# Reading a helical patch on bacterioferritin

A lone tryptophan stood out at this site on bacterioferritin, an iron-storage protein, amid a helical surface of charged, polar and aliphatic side chains.

The target sequence: MTKNEAIAKLAELAAVWYGNSKQHAVFAAYNKFNGYNKLAEKFAEEASEEFAEANEAINRLIELGCQPTDLATAIKTVEFDLSADPKEQLELDLKYGTDDSAIQELSLLSQAFADDYITQELIQKWIKGEKEHIDWNRQHRQLIEKVGYDNYLLEML

The starting design, a 63-residue minibinder: MSFAERIGRRVSGDPILAAAYELLLERKAEKEAEDEDEEEDEEEEDQEDMRLFLQAVDAVEAQ

Predicted complex (target, then binder):
Amino acid sequence: MTKNEAIAKLAELAAVWYGNSKQHAVFAAYNKFNGYNKLAEKFAEEASEEFAEANEAINRLIELGCQPTDLATAIKTVEFDLSADPKEQLELDLKYGTDDSAIQELSLLSQAFADDYITQELIQKWIKGEKEHIDWNRQHRQLIEKVGYDNYLLEML
Amino acid sequence: MSFAERIGRRVSGDPILAAAYELLLERKAEKEAEDEDEEEDEEEEDQEDMRLFLQAVDAVEAQ
């Protein structure tokens, strides 16, 4: 991946993270309305973290010399499916790359910035955050499988 | 009431899950006996107990 391709990819990640932030905010709202308070709090936290990550990507792009026209990609609308059902919300996370492929993409992006320790540090932080969400998602899907959905939902109140 | 306290009652009718629950309690007691408790918030403790419970289920199922 060339440096110019990596800069373009960073802008695309910002757009995706803005979209994921909105998606997770809606999941949080549905879960709160339905009384699944633990899930609502977790998805609200994720939404806030993703918004901050997108902003960090924008800030770094500006520091790397991007002009306003270069940033149009970073604010494009990225559409995400929605669901009011917690089990489907967990599956939608997998569909939109909350898995090891997201770590692999960030790792490749990191290699393109090997001589840029500021951007490297940001990407390493993002990898850690993504890993934590992937582990959380897997744990919750496994709990549904092992104890049943009704018991799982009672744990999320 | 913690995850560990809640899950035991919900799964008592399933022999595999009930055995996993007993193993969870044993492992928690061993951990507490090894050192002084560091305070964790409720969310962090529940996530760790959930992880230990899932590991216990896997261990019982492997028997």
């Amino acid at each position: 991946m060339t440096k110019n391709e990596a800069i373009a990819k960073l802008a695309e990640l910002a757009a995706v993270w803005y979209g994921n932030s909105k998606q997770h905010a809606v999941f949080a709202a549905y879960n709160k309305f339905n009384g699944y308070n633990k899930l609502a709090e977790k998805f609200a936290e994720e939404a806030s973290e993703e918004f901050a990550e997108a902003n960090e990507a924008i800030n770094r792009l500006i520091e790397l010399g991007c002009q306003p026209t270069d940033l149009a990609t970073a604010i494009k609308t990225v559409e995400f499916d929605l669901s009011a059902d917690p089990k489907e919300q967990l599956e939608l996370d997998l569909k939109y790359g909350t898995d090891d492929s997201a770590i692999q993409e960030l790792s490749l992006l990191s290699q393109a910035f090997a001589d840029d320790y500021i951007t490297q540090e940001l990407i390493q932080k993002w990898i850690k955050g993504e890993k934590e969400h992937i582990d959380w998602n897997r744990q919750h899907r496994q709990l549904i499988e092992k104890v049943g959905y009704d018991n799982y939902l009672l744990e999320m109140l | 009431m913690s995850f560990a306290e809640r899950i035991g009652r919900r799964v008592s009718g399933d022999p595999i899950l009930a055995a996993a629950y007993e193993l969870l309690l044993e492992r928690k007691a061993e951990k507490e006996a090894e050192d002084e408790d560091e305070e964790e918030d409720e969310e962090e403790e529940d996530q760790e107990d959930m992880r230990l419970f899932l590991q216990a289920v896997d261990a019982v199922e492997a028997q």

At each step, a script made a few swaps in the incumbent, the best design so far. Every structure and outcome I describe was a computed view of the interface, and none was measured at the bench.

## The target's glutamines and Glu155

Step 1 was R51Q+L54I, in the binder's third helix. The starting design had no reliable placement on the target, so neither old residue had contacts to report. With these swaps, predicted affinity rose, and the variant became the incumbent. Binder Ile54 nestled against target Gln139, Gln142, Leu143 and Lys146, while Gln51 grazed the two glutamines. Branched isoleucine may have suited that surface, though I could not separate its effect from removing the arginine.

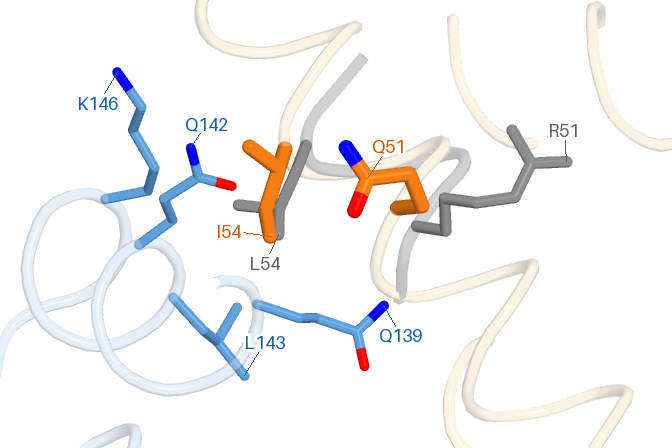
R51Q+L54I beside target Gln139, Gln142, Leu143 and Lys146, with old side chains gray, new ones orange and target residues blue. In every panel, a dashed line is a polar contact in that particular model; the description keeps to bonds found in a majority of the models.

Step 2 tried F3L+E26R. In the binder's first helix, Phe3 had rested on target Leu143 and Glu155; Glu26, in the second, had no lasting partner. The computed verdict was a loss, and the incumbent stayed. The variant could not be placed with confidence, perhaps because leucine covered less surface than the ring.

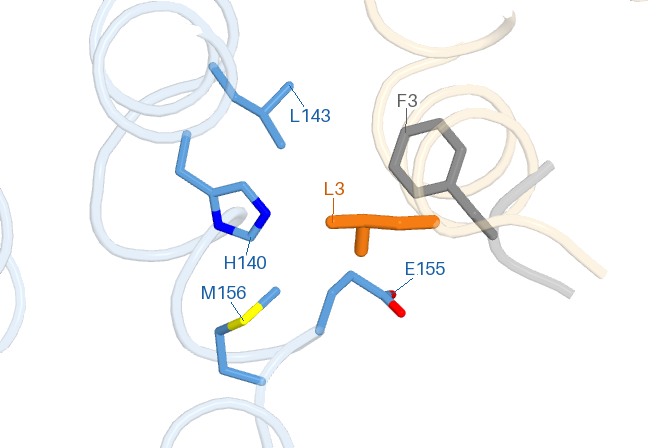
F3L near target His140, Leu143, Glu155 and Met156.

Step 3 brought R10I+E45R+L52I. The binder's first-helix Arg10 had lain against target Leu154 and Glu155, hydrogen-bonding to the former's backbone and forming a salt bridge with the latter. Its third-helix Glu45 and Leu52 had made no steady contact. As I read the prediction, this was a large gain for binding, and all three swaps were kept.

Binder Ile10 now sat against target Asn151, Leu154 and Glu155, and binder Arg6 settled onto target Lys38 and Glu155. Meanwhile binder Phe3 left target Leu143, and binder Glu61 lost its salt bridge to target Lys146. I suspected that compact nonpolar packing was worth more than exposed salt bridges, which compete with water, but the other swaps could have contributed.

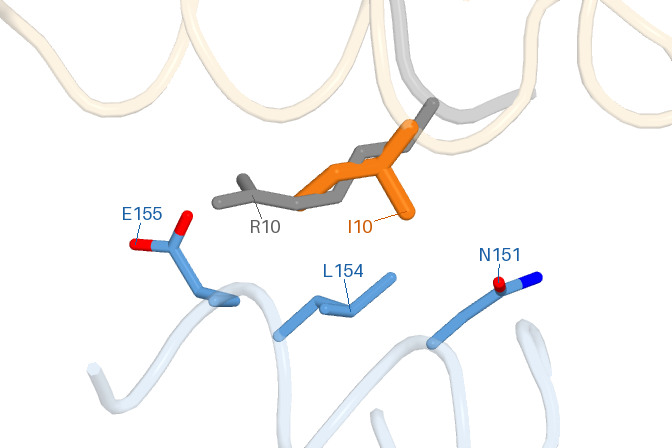
R10I beside target Asn151, Leu154 and Glu155.

## From target Lys146 to Leu154

Step 4 was I7P+D58G. Binder Ile7 had brushed target Val147 and Glu155, and binder Asp58 had formed a salt bridge with target Lys146. Under this variant, interaction was predicted to be strongly disfavoured. No dependable pose emerged. Proline and glycine both tend to destabilize helices, so damage to the first and third helices may have compounded the missing charge pair.

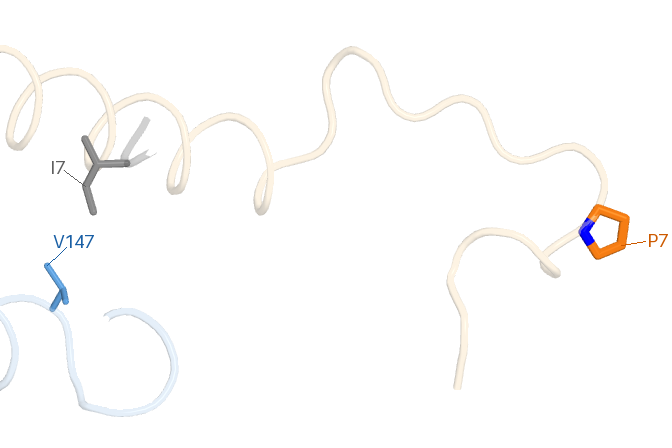
I7P overlaid on the incumbent's pose, near target Val147.

Step 5 combined F3L+L17Y. Binder Phe3 had leaned on target Glu155, and the binder's second-helix Leu17 on target Val147. The outcome was a large loss of modelled binding. The complex was too uncertain to inspect. Tyrosine may have been too bulky beside the valine, although F3L had already appeared in one losing variant.

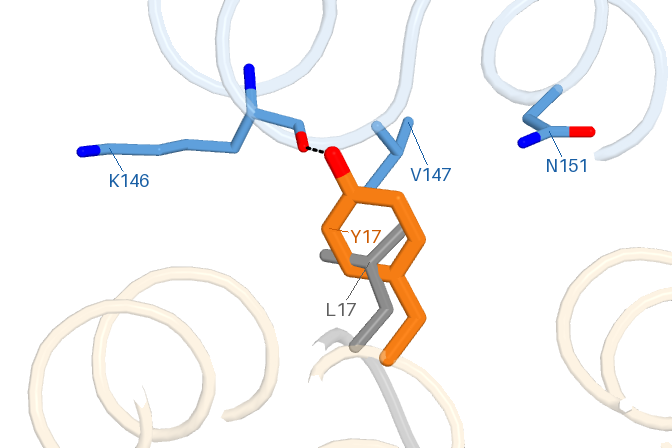
L17Y with target Lys146, Val147 and Asn151.

Step 6 made I10R+Q51R+V57L. Binder Ile10 had covered target Asn151, Leu154 and Glu155; binder Gln51 by now hydrogen-bonded to target Gln139; and binder Val57 had touched target Lys146. The predicted consequence was much weaker binding. No clear arrangement remained, possibly because two long, charged side chains had displaced better-fitting neutral ones.

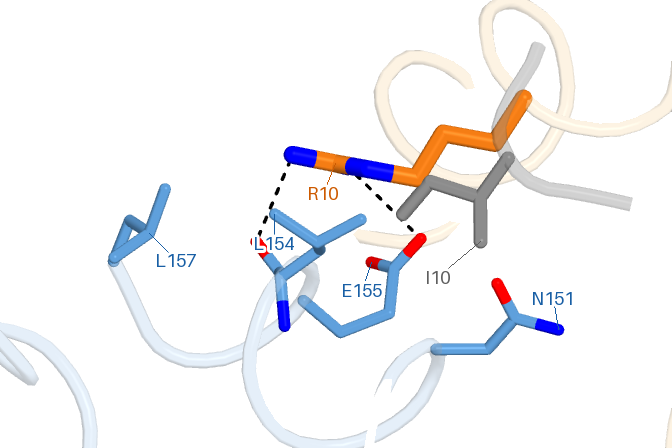
I10R among target Asn151, Leu154, Glu155 and Leu157.

Step 7 applied I10R+Q51R, changing the same packing isoleucine and hydrogen-bonding glutamine while leaving binder Val57 alone. With this pair, predicted affinity fell sharply. Binder Arg10 regained its backbone hydrogen bond to target Leu154 and its salt bridge to Glu155, and binder Glu61 again paired with target Lys146. But binder Arg51 only skimmed target Gln139, and binder Arg6 no longer packed against target Lys38. The restored salt bridges apparently did not repay what was given up, and V57L was not needed for a large loss.

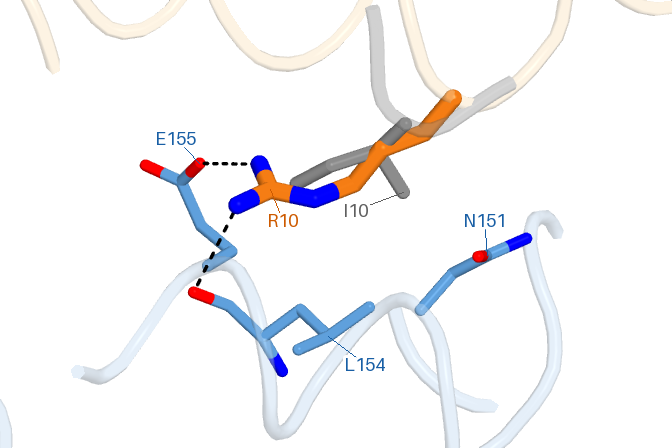
I10R against target Asn151, Leu154 and Glu155.

Step 8 was I10R+L17I+D46E. Binder Ile10 had occupied its patch around target Leu154, binder Leu17 had met target Val147, and binder Asp46 had no regular partner. The computed verdict was a heavy loss, with no trustworthy pose. Every variant restoring Arg10 had fared badly, which made it my suspect, although it never came alone.

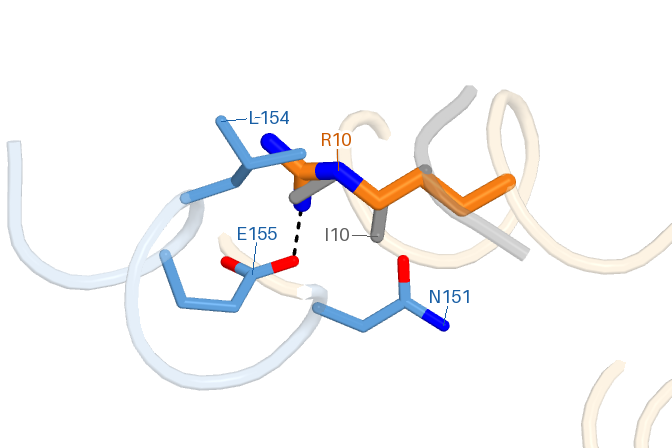
I10R, with target Asn151, Leu154 and Glu155 alongside.

## Around target Leu143

Step 9 introduced F53D+I54V in the third helix. Binder Phe53 had covered target Leu143 and Val147, while binder Ile54 had spanned target Gln139, Gln142, Leu143 and Lys146. The way I saw it, the prediction was a large loss for binding. The binder found no convincing position. Burying aspartate against nonpolar side chains is costly, and the shorter valine may also have left a gap.

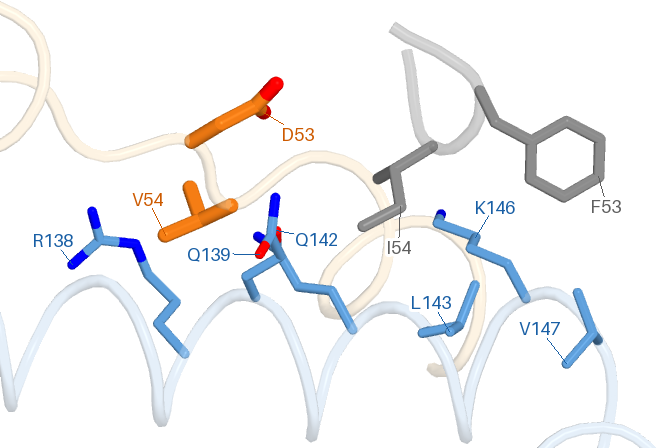
F53D+I54V overlaid on the incumbent's pose, near target Gln139, Gln142, Leu143, Lys146 and Val147.

Step 10 tried I7N+I54Q. Binder Ile7 had lightly touched target Val147 and Glu155, whereas binder Ile54 had packed against target Leu143 and its neighbours. Under these swaps, modelled interaction was heavily disfavoured. The placement became uncertain. Polar amides probably replaced nonpolar packing poorly, whether at the interface or within the binder itself.

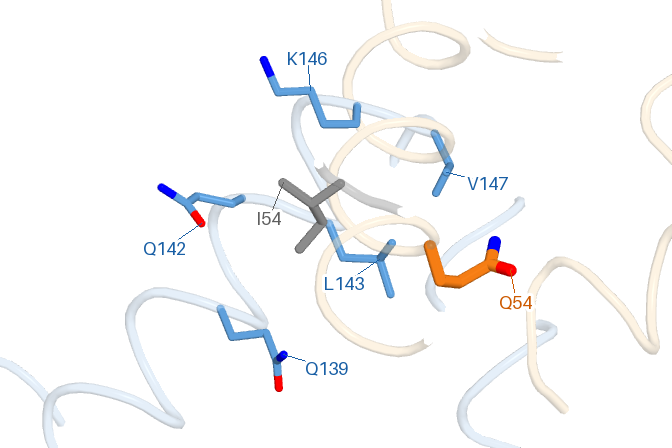
I54Q overlaid on the incumbent's pose, among target Gln139, Gln142, Leu143, Lys146 and Val147.

Step 11 paired M50Q+I54M. Binder Met50 had lain along target Gln139, His140 and Leu143, sharing the glutamine and leucine with binder Ile54. The outcome was a steep drop in predicted binding, and no new contacts could be assigned. Glutamine may have been too polar, or flexible methionine a poor substitute for isoleucine's branched shape.

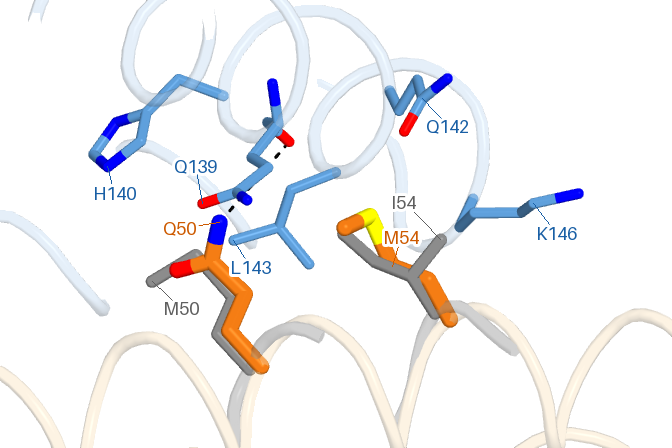
M50Q+I54M facing target Gln139, His140, Gln142, Leu143 and Lys146.

Step 12 was L17N+M50T, replacing the binder's leucine on target Val147 and its methionine across target Gln139, His140 and Leu143. The consequence was greatly weakened binding in the prediction. No pose was credible. Both replacements were smaller and more polar, so I inferred that nonpolar coverage had suffered.

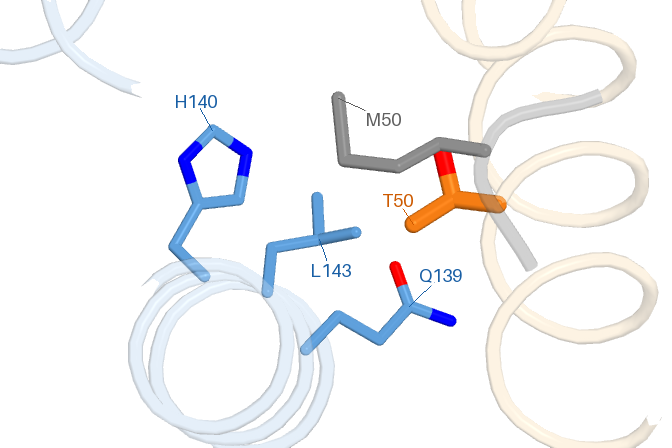
M50T next to target Gln139, His140 and Leu143.

## Target Val147 and the surrounding rim

Step 13 combined I10Y+L17V+Q51H. The binder's Ile10 had packed around target Leu154, its Leu17 had touched target Val147, and its Gln51 had hydrogen-bonded to target Gln139. With these swaps, expected affinity fell a long way. The geometry was unresolved, leaving an oversized tyrosine, a short valine and a disturbed hydrogen bond all plausible.

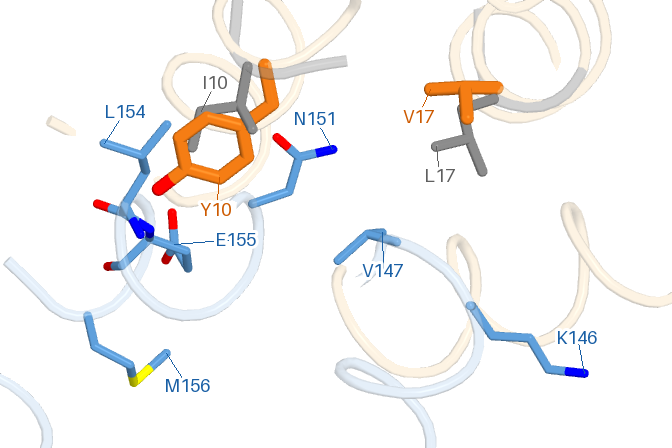
I10Y+L17V overlaid on the incumbent's pose, near target Val147, Asn151, Leu154 and Glu155.

Step 14 made V11F+I52L. The binder's first-helix Val11 had just reached target Val147 and Asn151; its Ile52 had no persistent contact. The computed verdict was a large loss. Yet binder Phe11 packed against both of those target residues, and Leu52 still had no partner. The contacts did not explain this result.

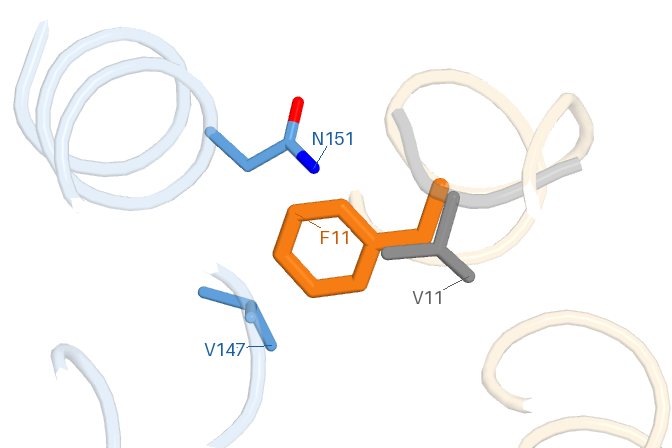
V11F beside target Val147 and Asn151.

Step 15 tried R6K+Q51K. Binder Arg6 had formed a salt bridge with target Glu155 and rested against target Lys38 despite their like charges; binder Gln51 had held its hydrogen bond to target Gln139. To my eye, this was a major predicted loss.

Binder Lys6 hydrogen-bonded to the target backbone at Leu154, Glu155 and Leu157 and still touched Glu155, but lacked the salt bridge and stayed near Lys38's positive charge. Binder Lys51 scarcely reached target Gln139, while binder Glu61 paired with target Lys146. The new polar contacts seemingly could not replace the old ones.

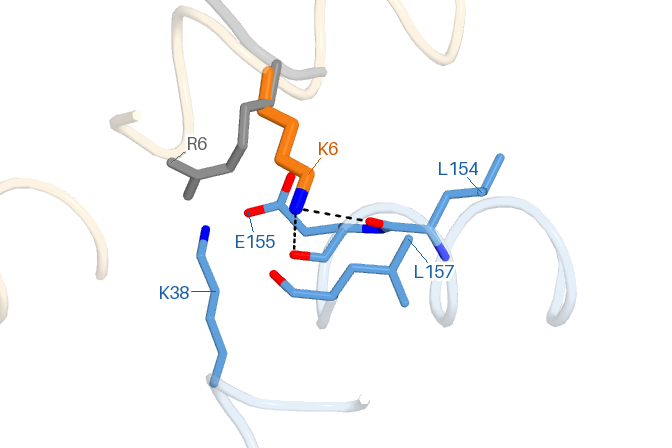
R6K among target Lys38, Leu154, Glu155 and Leu157.

Step 16 was F3M+F53Y+V57K. The binder's Phe3 had contacted target Glu155, its Phe53 target Leu143 and Val147, and its Val57 target Lys146. Under this variant, computed interaction was strongly disfavoured, and no firm pose appeared. A hydroxyl on the nonpolar patch, or a lysine facing another lysine, could have been responsible.

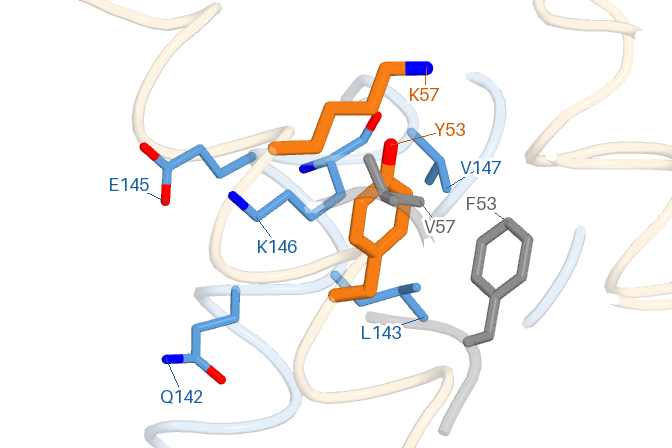
F53Y+V57K overlaid on the incumbent's pose, near target Gln142, Leu143, Glu145, Lys146 and Val147.

Step 17 brought M1S+E48R. Neither the binder's Met1, in its terminal loop, nor its third-helix Glu48 had touched the target consistently. The outcome was a gain in predicted binding, and the variant became the incumbent. Neither new residue made steady contact either, so the interface offered no direct explanation.

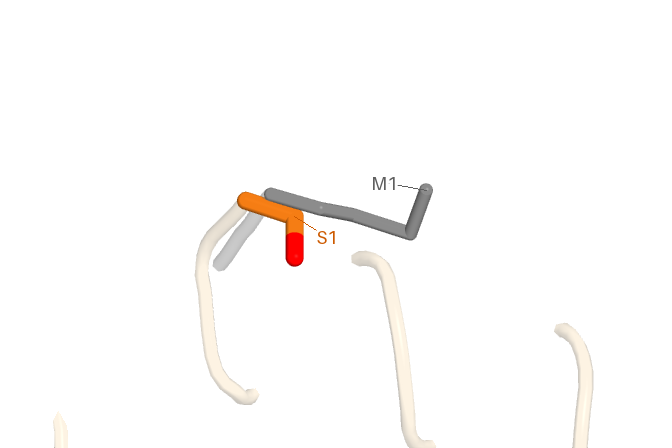
M1S, with no target residue close enough to draw.

## The interface as a whole

That incumbent was the best design overall, with far better predicted binding than the start. It carried M1S+R10I+E45R+E48R+R51Q+L52I+L54I.

The final sequence: SSFAERIGRIVSGDPILAAAYELLLERKAEKEAEDEDEEEDEEERDQRDMQIFIQAVDAVEAQ

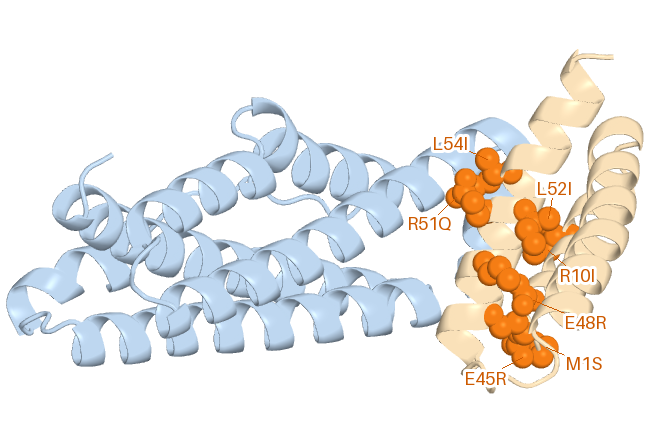
The whole final complex, with the target pale blue, the binder pale orange and side chains that differ from the start as orange spheres.

So what did this target want? No swap was made alone, so I took each preference as an inference. The predictions favoured a nonpolar face on the binder's third helix: Met50, aromatic Phe53 and branched Ile54 around target Leu143, with Val57 against target Lys146. They also favoured binder Leu17 on target Val147 and compact binder Ile10 beside target Leu154.

Around that core, binder Phe3 and Arg6 met target Glu155, and neutral binder Gln51 hydrogen-bonded to target Gln139, which also shared a backbone hydrogen bond with binder Gln47. The binder's acidic Glu43 and Asp58 paired with target Lys42 and Lys146, respectively.

The predictions went against variants with polar or smaller residues in the core, proline or glycine in the helices, bulky side chains at binder positions 10, 11 or 17, or positive charge at 10, 51 or 57. Extra salt bridges and hydrogen bonds did not, by themselves, mean stronger predicted binding.